A tyrosine on one strand of the target, a NUDIX hydrolase from Clostridia, lies at the heart of this site, with a proline-bearing loop just beyond it and charged residues on either side. Facing it is a 65-residue helical minibinder. The structures and the effects described here are all computed, judged at the modelled interface rather than measured.

Target: MGYVSDMRRRIGHDPLIFVGASVLLADSKGRLLLQRRADNGLWGYHGGAAELYEEVSAAARRELKEETGLTAGNMTLFGVYSGPRTAYTYPNGDRASIVDVVYLCTDYTGTPHPQQGEVSELRWFDPEELPEDITPTCRPALEEYARRAAVNETHPRG

Starting binder: MTEEEKWIAIYREAARLYAAGDKEGVLKVFKENGIPATEQDLKANLKEALAAYPEPLKEFAEVLR

At the start, the binder's third helix lies across the site, with E48 hydrogen-bonded to that tyrosine, the target's Y88. The binder's W7, Y11, A52 and Y53 gather around the target's T89 to G93, and the backbone of binder G34 hydrogen-bonds to T89. Each variant is compared with the incumbent, the best design so far.

After A51N, the predicted affinity for the target is far lower. The binder's A51, in the third helix, rests against the target's loop residues D39 and N40. With asparagine there, the complex cannot be modelled reliably, perhaps because the larger side chain has no room.

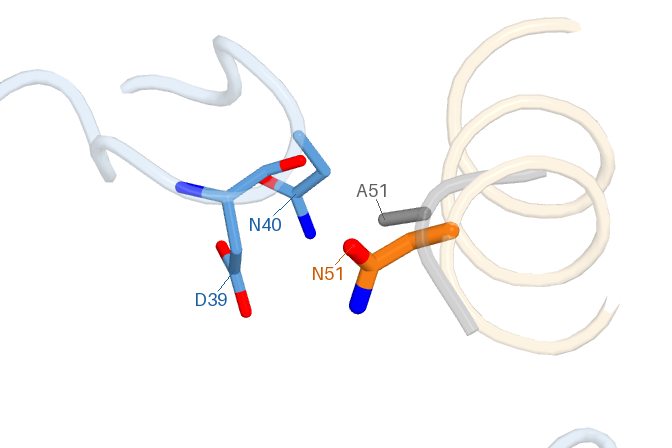
A51N beside the target's D39 and N40, with the old side chain gray, the new one orange and target residues blue. These views use one predicted model apiece and draw its polar contacts as dashes; only those that persist from model to model count as bonds in the text.

In the prediction, K43T appears to compromise binding severely. K43, early in the third helix, only grazes the target's D133, and the variant has no dependable placement. Threonine removes a positive charge near that aspartate and is a poorer helix former; either could matter.

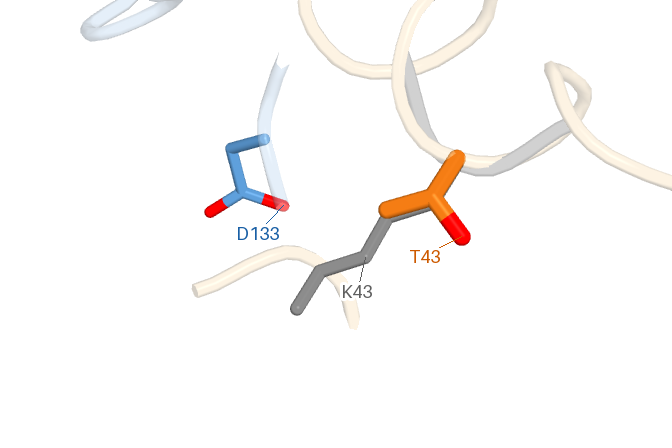
K43T laid onto the earlier design's pose, with the target's D133.

The N33L variant is expected to bind much more weakly than the incumbent. N33, at the end of the second helix, makes only glancing contact with the target's R95. The variant's position on the target is uncertain, and so faint a contact does not explain the loss.

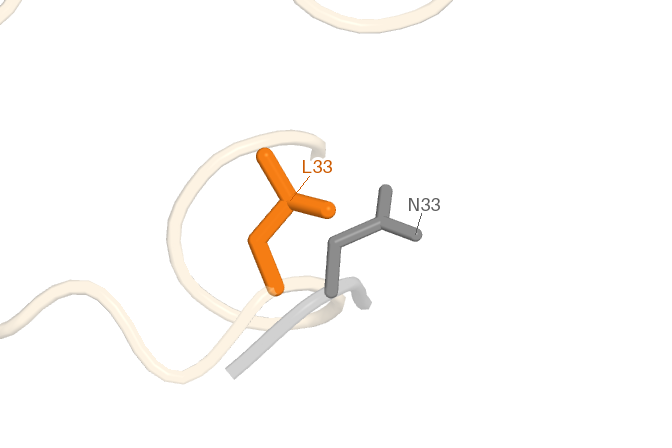
N33L laid onto the earlier design's pose, with no target residue near enough to draw.

What I35S does to predicted binding is reduce it sharply. The binder's loop residue I35 lies against the target's T89, and the serine variant yields no trustworthy complex. A small polar side chain probably gives up nonpolar packing that steadies the neighbouring G34 hydrogen bond.

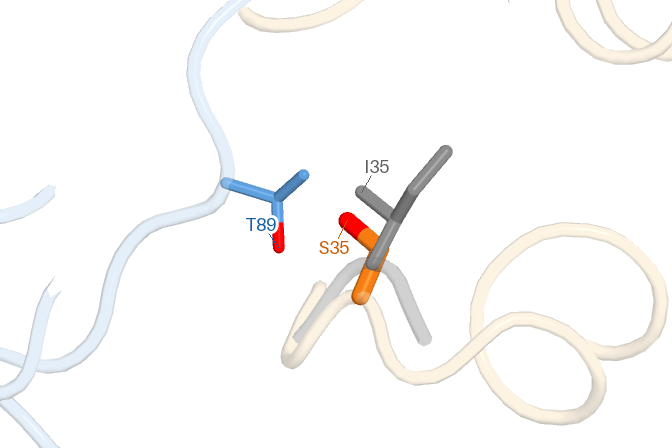
I35S next to the target's T89.

The D41E edit seems to hurt modelled binding badly. D41, in the loop before the third helix, touches the target's P136 and forms a salt bridge with R139. Glutamate keeps the charge, yet no convincing arrangement emerges, suggesting that length matters here too.

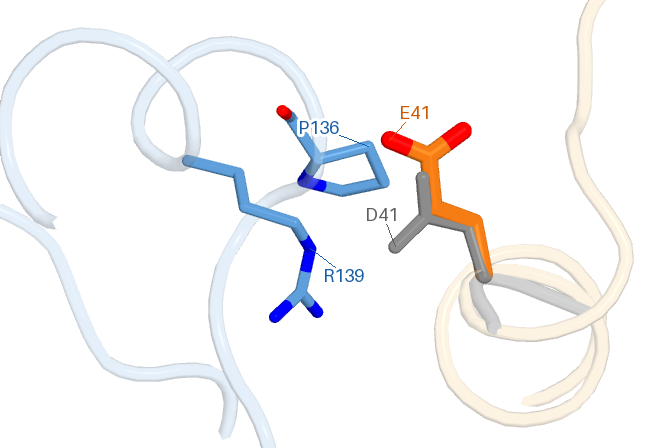
D41E laid onto the earlier design's pose, with the target's P136 and R139.

After A51G, the computed affinity is higher. Where alanine pressed against the target's D39 and N40, glycine merely brushes them, and the binder's K47 loses its salt bridge to the target's D133. Taken with A51N, this suggests a tight spot where relieving crowding outweighs glycine's usual cost to a helix. A51G joins the incumbent.

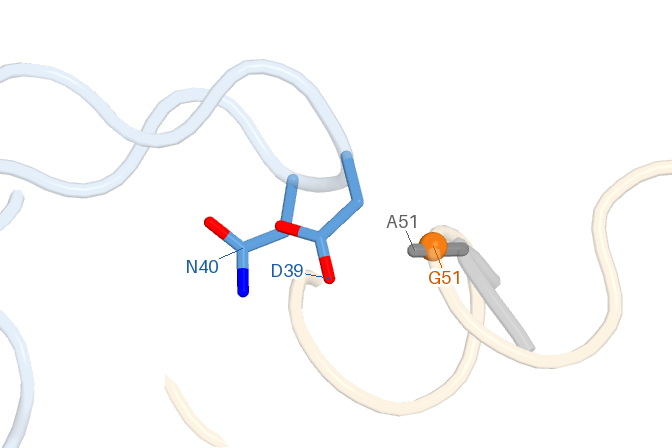
A51G beside the target's D39 and N40.

E3D appears to be neutral for predicted binding. In the first helix, E3 leans on the target's H13, which the shorter aspartate hardly reaches. This peripheral contact seems to count for little, and E3 stays.

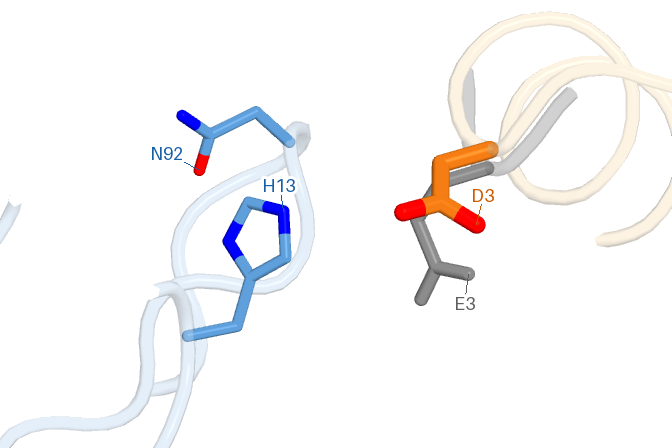
E3D with the target's H13 and N92.

The E48W variant is predicted to bind far more weakly than the incumbent. E48 has a salt bridge to the target's R37, a hydrogen bond to Y88, and packing against L42 and Y88. Tryptophan spreads over L42, Y88, Y90, P91, T135 and P136 but makes neither polar bond. Elsewhere, the binder's N45 gains a hydrogen bond to Y88, and K47 regains D133 while nearing the like-charged R36. Broader contact apparently cannot replace the carboxylate.

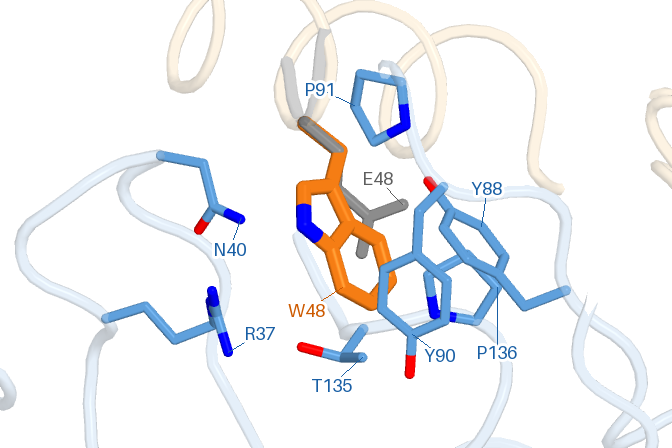
E48W among the target's R37, N40, Y88, Y90, P91, T135 and P136.

What N45H does to modelled binding is improve it. In the third helix, N45 scarcely reaches the target's Y88 and P136, whereas histidine settles against both, plausibly because its flat ring suits their rings. The binder's E48 trades contact with L42 for P91, and its P36 leaves Y88. N45H is carried forward alongside A51G.

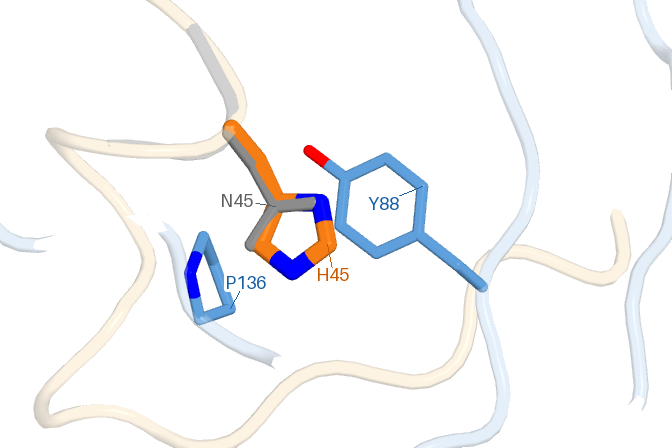
N45H with the target's Y88 and P136.

The D41M edit seems to hurt predicted binding. Methionine keeps the contact with the target's P136 but cannot form the salt bridge to R139. That lost pairing is the likely cost, although D41E shows that charge alone is not enough.

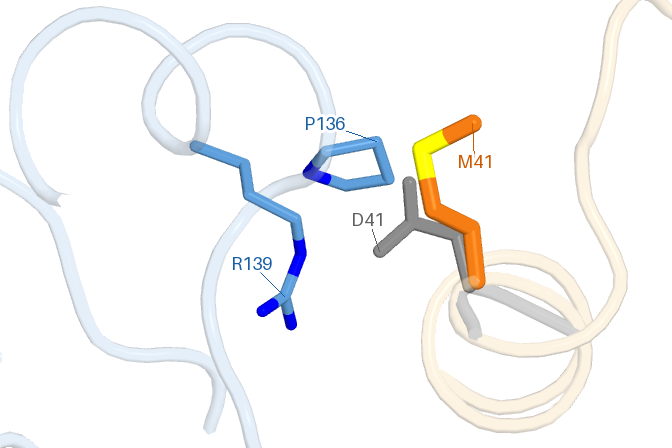
D41M with the target's P136 and R139.

After K43Y, the expected affinity is much lower. In the present incumbent, K43 forms a salt bridge with the target's D133; tyrosine only lies against it. The binder's H45 also loses P136 and K47 leaves D133, while new contacts from binder P36 to Y88 and from K47 to the N40 backbone evidently fail to compensate. Both replacements of K43 remove its charge, which points to a preference for a cation.

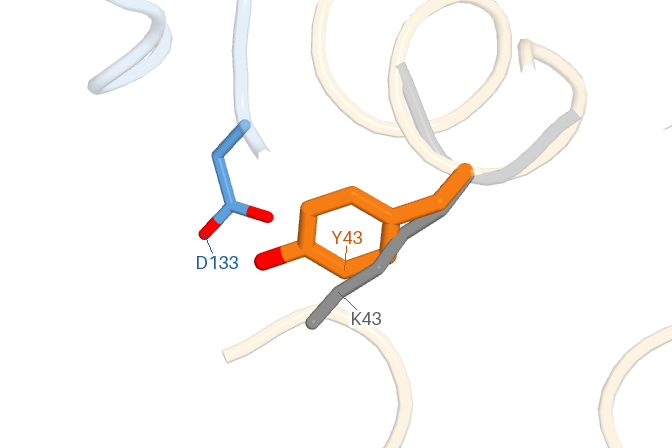
K43Y beside the target's D133.

By the computation, E48H appears to compromise binding heavily. Glutamate's salt bridge to the target's R37, hydrogen bond to Y88 and contact with P91 all vanish, leaving histidine just skimming Y88. The ring that suits position 45 seems a poor substitute for an acid here.

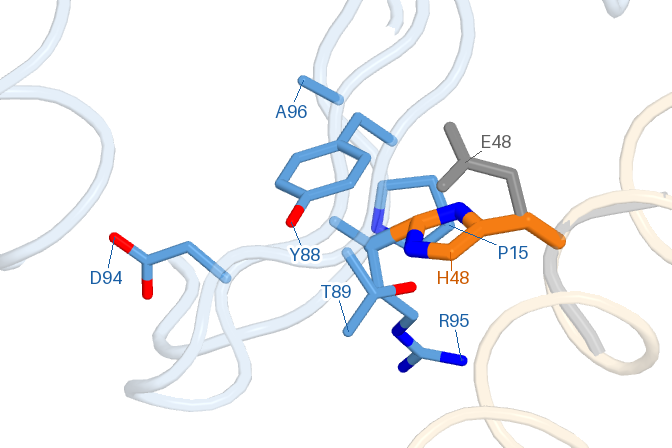
E48H, with the old binder laid onto the new pose, near the target's P15, Y88, T89, D94, R95 and A96.

The E48M variant is expected to show much weaker binding than the incumbent. Methionine is flexible and close to glutamate in size, and it nestles against the target's L42, Y88 and P136. It makes neither of glutamate's polar bonds, so the trouble is probably chemistry more than bulk.

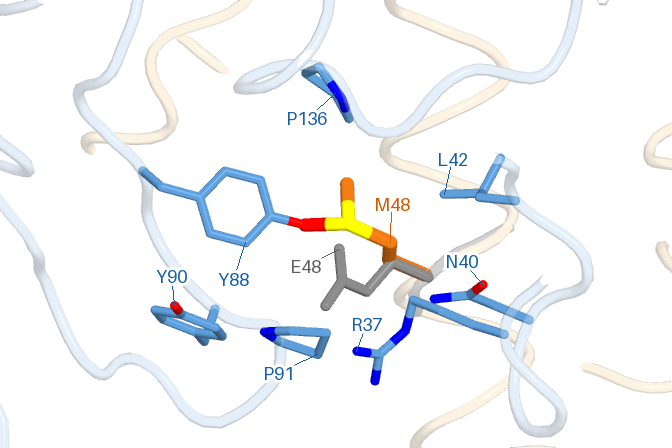
E48M among the target's R37, N40, L42, Y88, Y90, P91 and P136.

What D41F does to computed binding is reduce it greatly. Phenylalanine puts a rigid, uncharged ring where aspartate met the target's P136 and R139, and the model cannot place the binder with any assurance. All three replacements fit a need for a side chain both short and acidic.

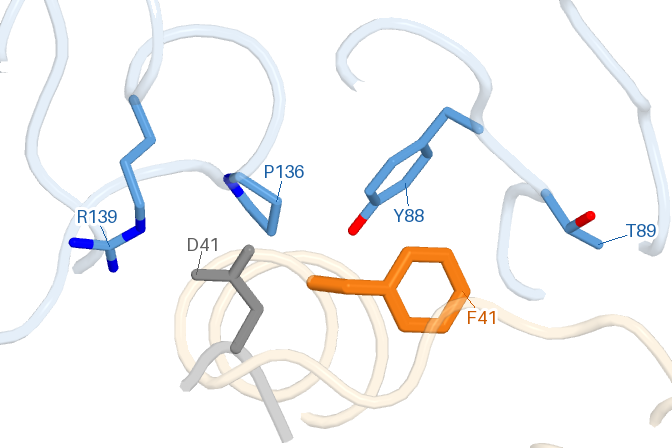
D41F laid onto the earlier design's pose, with the target's Y88, T89, P136 and R139.

The Q40L edit seems to do nothing to predicted binding. The binder's loop residue Q40 lies along the target's R139, and leucine keeps only a trace of that contact. This position looks more tolerant than its neighbour D41, and Q40 remains.

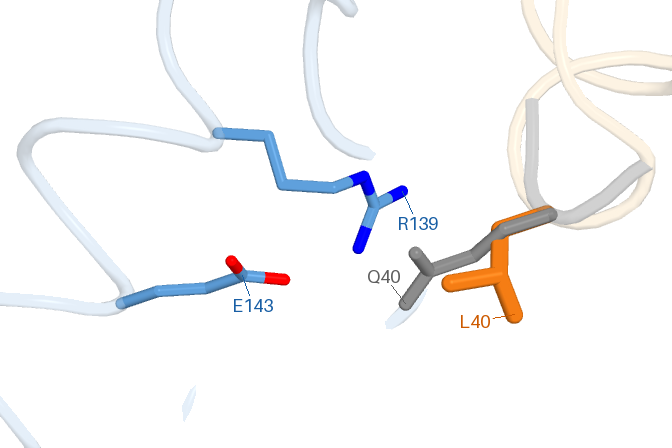
Q40L with the target's R139 and E143.

After E48D, the predicted affinity is higher. Aspartate gives up the salt bridge to the target's R37 and the packing against Y88, but keeps the Y88 hydrogen bond and the P91 contact, and adds a hydrogen bond to N40. So the salt bridge is dispensable. What aspartate and glutamate share, and tryptophan, histidine and methionine lack, is a carboxylate bonded to Y88; the link to N40 may give aspartate its edge. E48D is kept.

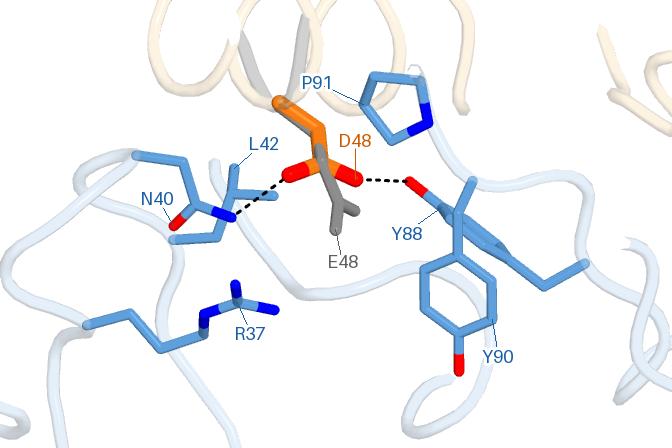
E48D among the target's R37, N40, L42, Y88, Y90 and P91.

The best design overall combines N45H/D48 in the centre of the third helix with G51 a turn further on; as edits, that is N45H/E48D/A51G. It is predicted to bind far better than the start, and its interface is modelled with confidence.

Final binder: MTEEEKWIAIYREAARLYAAGDKEGVLKVFKENGIPATEQDLKAHLKDALGAYPEPLKEFAEVLR

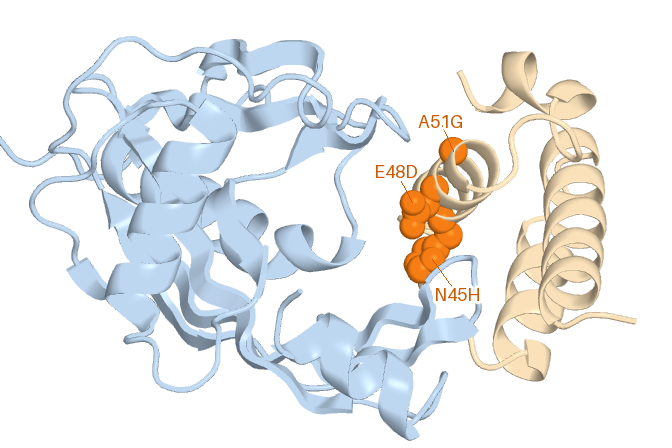
The whole final complex, target pale blue and binder pale orange, with side chains that differ from the start as orange spheres.

For this target, the predictions favor a binder anchored on Y88, with an aspartate at binder position 48 hydrogen-bonding to that tyrosine and to N40, and a histidine at 45 against Y88 and P136. On the flanks, they favor aspartate at 41 for the target's R139, lysine at 43 for D133, and glycine at 51 beside D39 and N40. I35 is worth keeping against T89, as is N33, for less clear reasons. The binder's W7, Y11, G34, A52 and Y53 hold the target's T89 to G93 stretch but are untested, while positions 3 and 40 each tolerate the one edit tried. The things to avoid are bulk at 51, a longer or uncharged side chain at 41, loss of the charge at 43, a small polar residue at 35, and trading the carboxylate at 48 for nonpolar or aromatic contact.